The starting design, a helical minibinder of 92 residues, had no reliably predicted position on its target, a ribbon-helix-helix CopG domain-containing protein from Pantoea. All structures and effects on binding described here were computed, and none was measured in a laboratory.

Target sequence: MRHETLPFSAAVRMNEQDKEELRSMTGENPMYSESKIIRAAIRFFGAVSEDVRRDIIIASLNKEDVRPVMRRHGICVPTEMDESSLE

Starting binder sequence: SAELSDDEFSKEEALELLREVARILWPVVKEFASPEDKDLVRRFIRTGRASLEEARRIARIMRSVEERRPDPYAPFVILGELALEDLEANAS

Predicted starting complex, target first:
């Protein structure tokens, strides 16, 4: 029986830039809410290695771009397949 | 009665998330999966449609991708598991 499957919450304060980025992500797929995006982000971030997670957190706290950290650790999103590869 | 929460993916949203993960994992699935499993994943990528049983089988194939190449694929497999969790929640 489904009535509440998500019993826990957390609150985070964020600056205007981060809030706007979160809102922008809801605009990319209008069926996703901010909370769904955050749930997915937590799941993803929990699955990277502890070292990668630490380096990303440090970069974020220093207000640095995290993308170079991701590239250094090889966690860039793999190139999506093209349709011809499905054959 | 049940209500969709703002915190959970609907059935359609969960299938779309699973579909995006399948696209990312396809290069590895293509290399190792049986003809039947490749056909299932290929059809799902092309159509976006899967029964709950098909989605469960797709998720099992995705775990095999994680076992073979956890770096960089494990975080994406975990997103597929999130999608299946919400899909199952919608079916109950």
């Amino acid at each position: 029986m489904r009535h509440e499957t998500l019993p826990f919450s957390a609150a985070v304060r964020m600056n205007e830039q981060d809030k706007e980025e979160l809102r922008s992500m809801t605009g990319e797929n209008p069926m996703y809410s901010e909370s769904k995006i955050i749930r997915a982000a937590i799941r993803f971030f929990g699955a990277v290695s502890e070292d990668v997670r630490r380096d990303i957190i440090i970069a974020s706290l220093n207000k640095e771009d995290v993308r170079p950290v991701m590239r250094r650790h090889g966690i860039c999103v793999p190139t999506e397949m093209d349709e011809s590869s499905l054959e | 009665s049940a209500e969709l929460s703002d915190d959970e993916f609907s059935k359609e949203e969960a299938l779309e998330l699973l579909r995006e993960v399948a696209r990312i994992l396809w290069p590895v699935v293509k290399e190792f999966a049986s003809p039947e499993d490749k056909d299932l994943v290929r059809r799902f990528i092309r159509t976006g449609r899967a029964s709950l049983e098909e989605a469960r089988r797709i998720a099992r194939i995705m775990r095999s991708v994680e076992e073979r190449r956890p770096d960089p694929y494990a975080p994406f497999v975990i997103l597929g598991e999130l999608a299946l969790e919400d899909l199952e929640a919608n079916a109950s």

## Variant 1: L82Q

With L82Q, in binder helix 4, binding was expected to decrease relative to the starting design, which remained the running best. A polar amide replaced a hydrophobic side chain, but neither design was placed firmly enough to assign contacts.

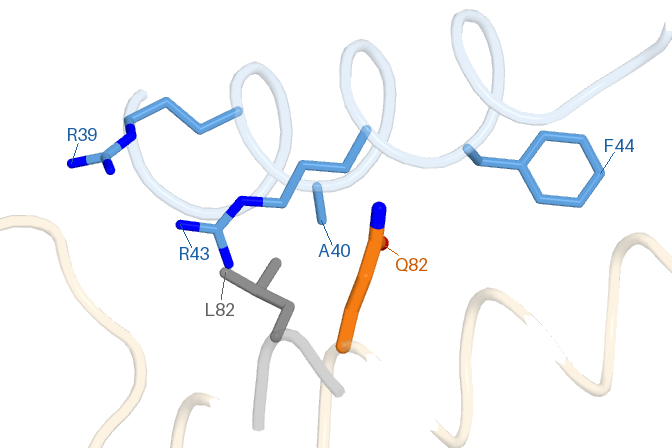
L82Q, with the old side chain in gray, the new one in orange, and target R39, A40, R43 and F44 in blue. Dashes in these pictures mark polar contacts in a single prediction; the text counts only contacts that most of the models share.

## Variant 2: D7T, E12W, S92K

The predicted effect of D7T, E12W and S92K was unfavorable, and they were dropped. They removed acids from an early loop and helix 1 and added a positive charge at the C-terminus. With the placement still uncertain, no contact could explain the result.

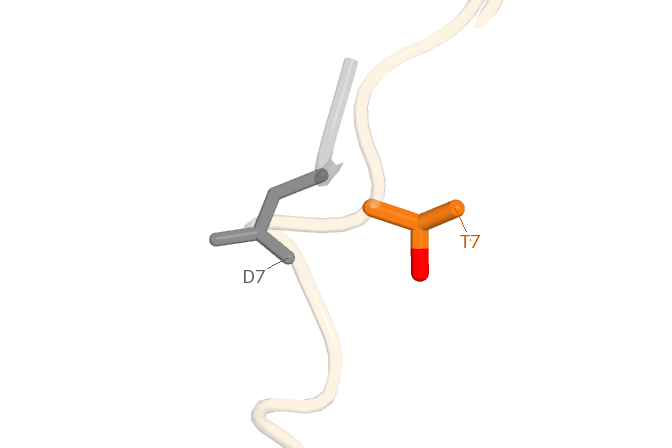
D7T, with the old binder laid onto the new pose and no target residue near enough to draw.

## Variant 3: L4D

L4D was modelled as destabilizing for binding and was not kept. It put a charge at a hydrophobic loop position near the binder's N-terminus, whose relation to the target remained unresolved.

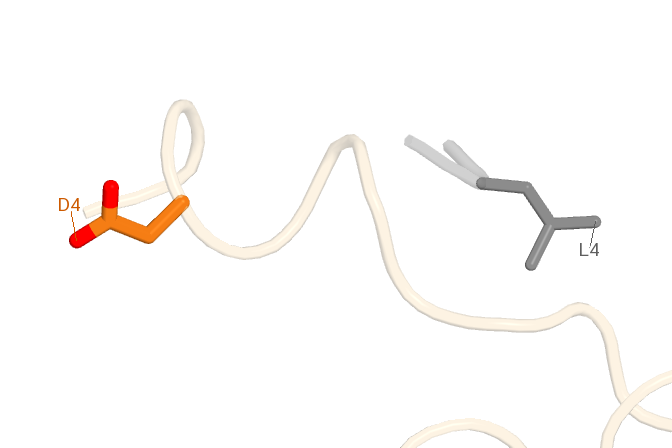
L4D, with the old binder superimposed on the new pose and no target residue within drawing range.

## Variant 4: W26V

W26V was expected to weaken binding, so the tryptophan stayed. Valine offers far less surface and suits a helix less well, either of which might have mattered in helix 1, though there were no dependable contacts to compare.

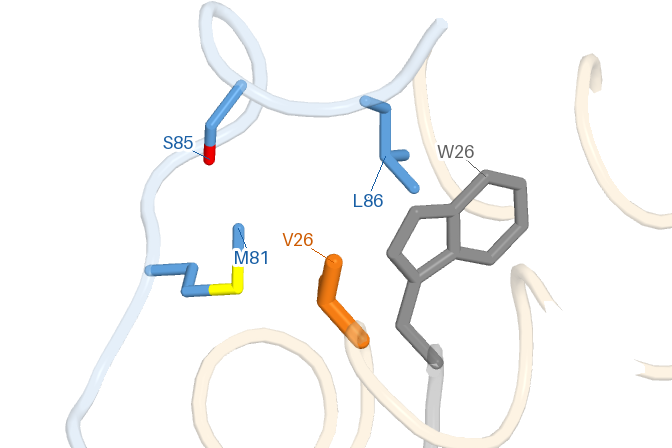
W26V with target M81, S85 and L86.

## Variant 5: L4W, I24F, P75W

The computed effect of L4W, I24F and P75W was unfavorable, and the starting design was retained. Adding aromatic bulk to the early loop, helix 1 and helix 4 produced no well-defined binding mode, and the separate effects could not be told apart.

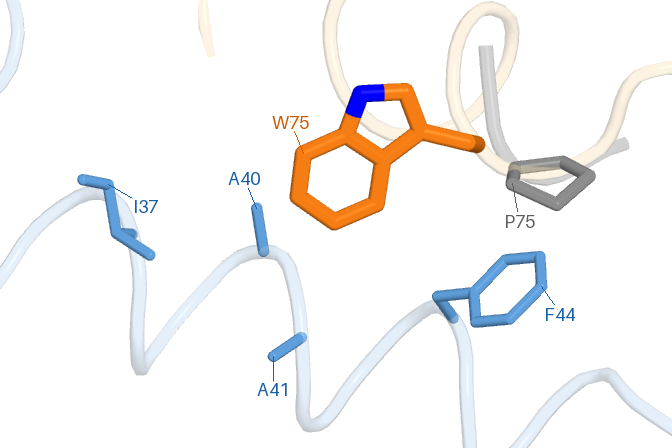
P75W with target I37, A40, A41 and F44, the old binder laid onto the new pose.

## Variant 6: I78A

I78A was predicted to be strongly stabilizing for binding, and this variant became the running best. The binder now took a defined position, with A78 in helix 4 resting against target R43. A plausible inference was that the branched isoleucine had been too bulky, whereas alanine's methyl group let helix 4 lie close against the target helix.

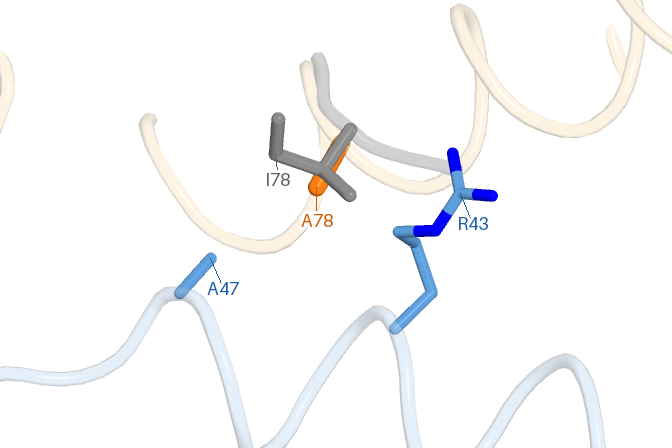
I78A with target R43 and A47.

## Variant 7: S1G, F76Y, L82M

With S1G, F76Y and L82M, binding was expected to stay about level with the running best, which was retained. Position 1 had no lasting contact in either form. Y76 kept the phenylalanine's contacts with target F44 and P78 and added a hydrogen bond to the backbone of target C76. M82, like leucine, lay against target R39, A40 and R43, suggesting that another nonpolar side chain of similar size could fit there.

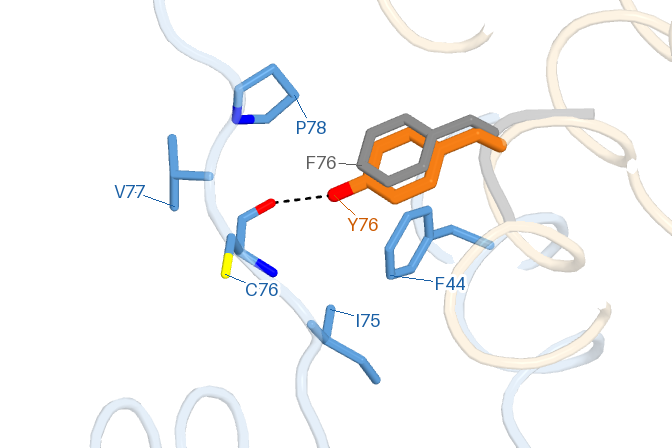
F76Y with target F44, I75, C76, V77 and P78.

## Variant 8: F9W, R42K, P72N

F9W, R42K and P72N had an unfavorable predicted effect and were discarded. In the early loop, W9 reached target Y32 as well as K36, while N72 in helix 4 replaced glancing contacts with a hydrogen bond to the backbone of target G74. In helix 2, K42 still touched target L86 but lacked the arginine's hydrogen bond to its backbone. Binder R23 and I45 also lost target M81, and binder R46 lost target L86. These losses may have outweighed the gains.

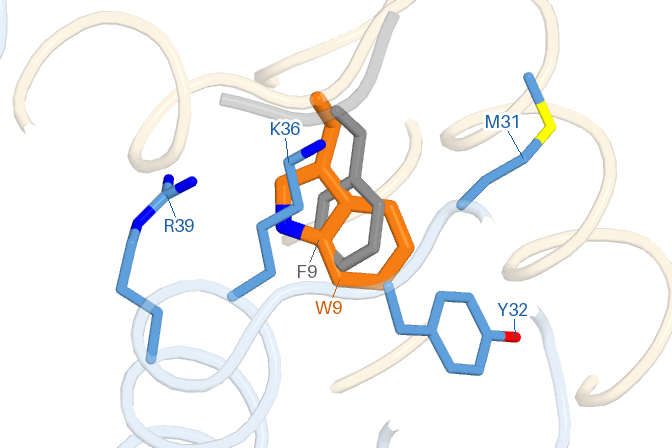
F9W with target M31, Y32, K36 and R39.

## Variant 9: D6P

D6P was modelled as roughly neutral for binding and was not adopted. Both residues hydrogen-bonded to target S33 and S35 through the binder's loop backbone, which probably explained why the side chain mattered little.

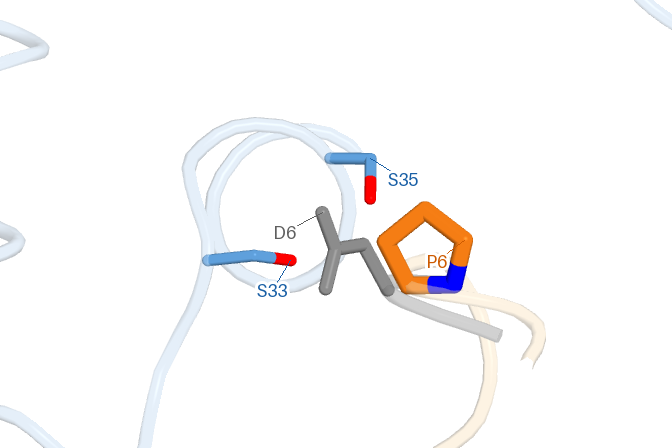
D6P with target S33 and S35.

## Variant 10: E8D, W26M

Binding was expected to decrease with E8D and W26M, and neither was kept. Loop residue E8 had rested on target L6, whereas the shorter D8 only grazed it and nearby residues. M26 retained target L86 but lost the tryptophan's contact with target M81 and its hydrogen bond to the S85 backbone. The binder shifted, and its R23, I45 and R46 lost their packing on the same stretch, although neither change alone could be blamed.

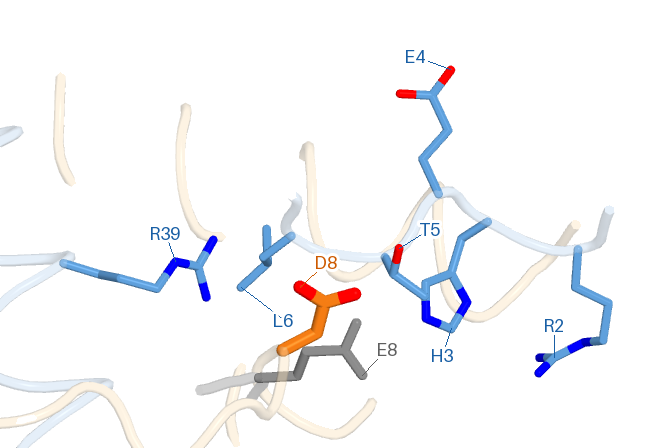
E8D with target R2, H3, E4, T5, L6 and R39.

## Variant 11: E8M, E16H

The computed effect of E8M and E16H was favorable, and both joined I78A in the running best. M8 preserved the contact with target L6, for which a nonpolar side chain was plausibly a better partner than glutamate. In helix 1, H16 brushed target N29 and Y32, where E16 had made no stable contact, and binder E13 came to lie against target Y32 and K36. The gain could not be assigned to either change.

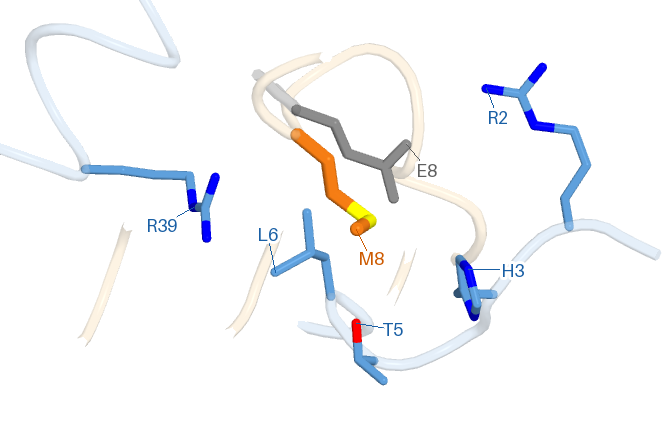
E8M with target R2, H3, T5, L6 and R39.

## Variant 12: R46E, D86Q

R46E with D86Q was predicted to be strongly destabilizing for binding, and the pair was rejected. In helix 4, the salt bridge from D86 to target R39 gave way to a faint touch from neutral Q86. In helix 2, E46 still met target L86, but its reversed charge may have been repelled by the target's acidic tail. Either change could have caused the decline, which a new contact between binder E12 and target M31 did not offset.

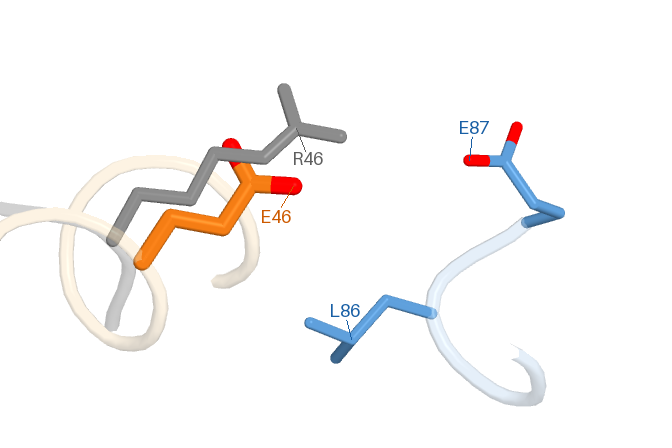
R46E with target L86 and E87.

## Variant 13: P75W

With P75W alone, binding was expected to fall sharply, so the proline stayed. P75, near the start of helix 4, had sat against target F44, A47 and V48. Tryptophan kept these, reached target I75 and hydrogen-bonded to the A47 backbone, and binder W26 gained packing against target S85, while binder E13 lost its packing against target K36. The contacts did not explain so large a drop, though the bulky ring may have hindered close seating of the helix.

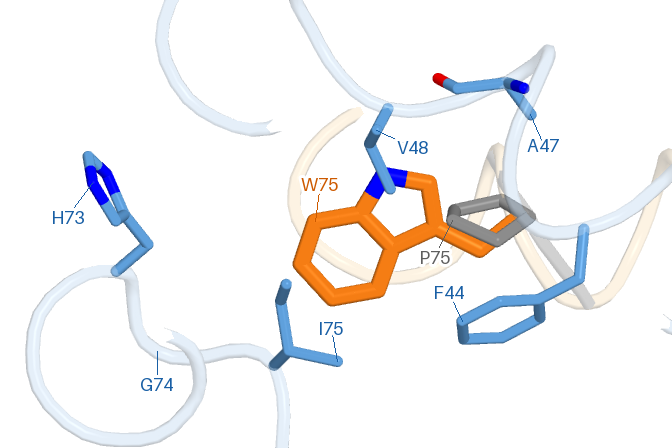
P75W with target F44, A47, V48, H73, G74 and I75.

## Variant 14: F9Y, E13V

The modelled effect of F9Y and E13V was unfavorable, and both were dropped. Y9 gained a hydrogen bond to the backbone of target K36 but left target Y32. V13 lay against target M31 and Y32, giving up the glutamate's packing and salt bridge with target K36. The lost charge pair was a plausible cause, but was not tested alone.

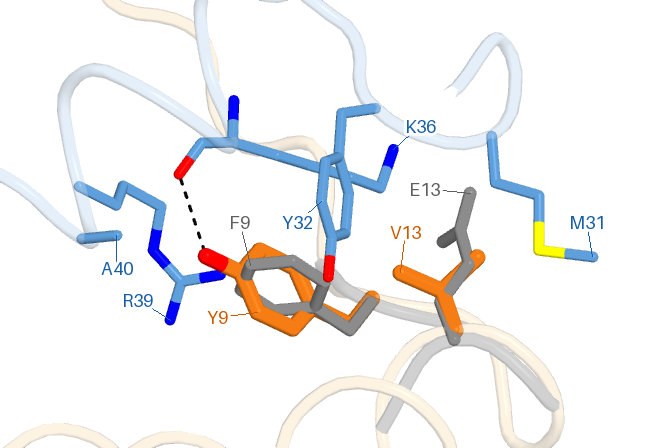
E13V and F9Y with target M31, Y32, K36, R39 and A40.

## Variant 15: P72A

P72A was computed to be about neutral for binding, leaving the running best unchanged. Proline had only skimmed target G74, whereas alanine, which has a free backbone NH, formed a main-chain hydrogen bond with target C76. Binder Y73 and F76 also gained target C76, and binder E13 gained a backbone hydrogen bond to target Y32, while binder P75 lost target A47. The added contacts brought no clear advantage.

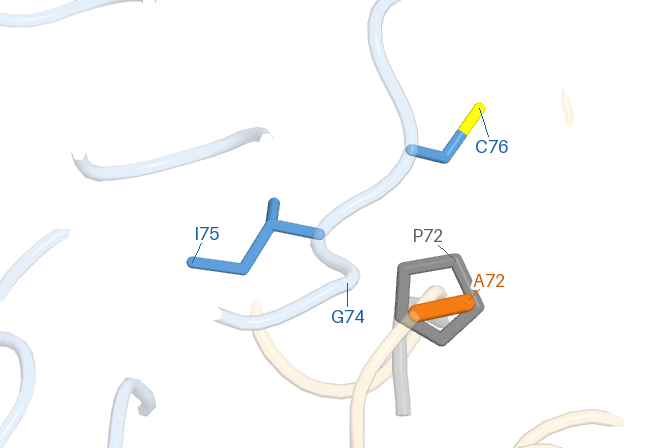
P72A with target G74, I75 and C76.

## Variant 16: E3H, D71G, P72A

With E3H, D71G and P72A, binding was expected to increase, and all three were carried forward. Binder position 3 remained without a steady partner. A72 again bonded to the backbone of target C76, and loop residue G71 lightly touched target I75, where D71 had made no lasting contact. Binder W26, Y73 and P75 gained packing against target S85, C76 and I75, respectively, though P75 lost target A47. Since P72A alone had been neutral, the gain apparently required another change, perhaps the flexible glycine just before helix 4.

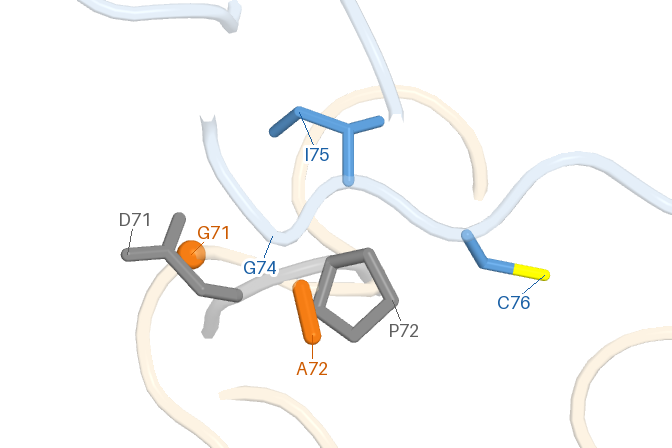
P72A and D71G with target G74, I75 and C76.

## Variant 17: H3Q

The predicted effect of H3Q in the binder was essentially null, and histidine was retained. Neither side chain engaged the target consistently, as might be expected of a tolerant loop position.

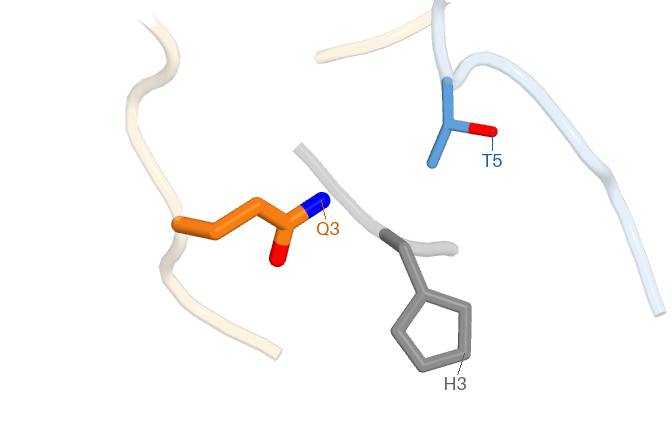
H3Q with target T5, the old binder laid onto the new pose.

## Variant 18: F76Y

F76Y alone was modelled as about neutral for binding and was not kept. Both rings lay against target F44, C76 and P78. Tyrosine added a hydrogen bond to the C76 backbone, while binder P75 lost target I75. As in variant 7, the hydroxyl seemed to add little to what the ring supplied.

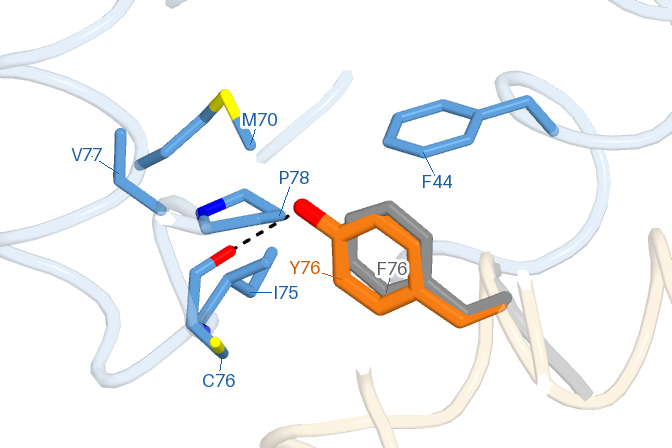
F76Y with target F44, M70, I75, C76, V77 and P78.

## Best design and target preferences

Variant 16 ranked highest, with predicted binding far better than that of the start and a confidently modelled interface. It carried E3H, E8M, E16H, D71G, P72A and I78A.

Final binder sequence: SAHLSDDMFSKEEALHLLREVARILWPVVKEFASPEDKDLVRRFIRTGRASLEEARRIARIMRSVEERRPGAYAPFVALGELALEDLEANAS

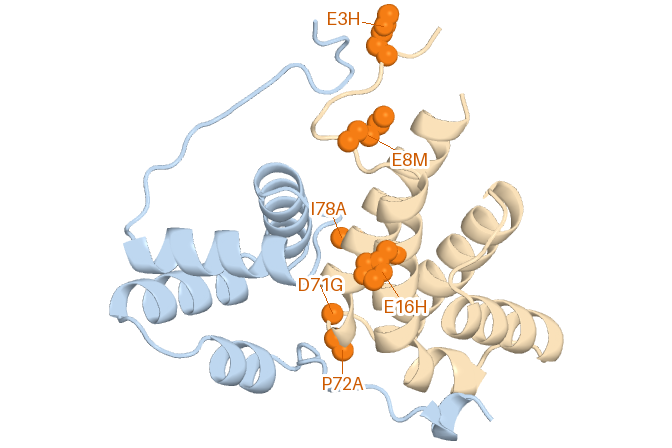
The whole final complex, with the target in pale blue, the binder in pale orange and side chains that differ from the start as orange spheres.

The predictions favored a binder whose helix 4 fitted closely against the target helix bearing R39, A40, R43 and F44. This meant compact binder residues at P75 and A78, an aromatic ring at 76, nonpolar L79 and L82, and acidic E85 and D86 paired with target R43 and R39. G71 and A72, favored in combination with H3, accompanied a main-chain hydrogen bond to target C76.

On one flank, binder F9 and E13 met target Y32 and K36 with an aromatic ring and a complementary charge, and M8 and H16 were favored as a pair. On the other, binder W26, I45 and basic R23, K30, R42 and R46 held the target's acidic tail around M81, E83, S85 and L86.

The predictions argued most clearly against bulk at binder positions 75 and 78. Smaller residues at 26 and glutamine at 82 were also disfavored, as were combinations that removed the salt bridges at 13 or 86 or replaced the arginines at 42 or 46. Extra contacts alone did not reliably improve predicted binding.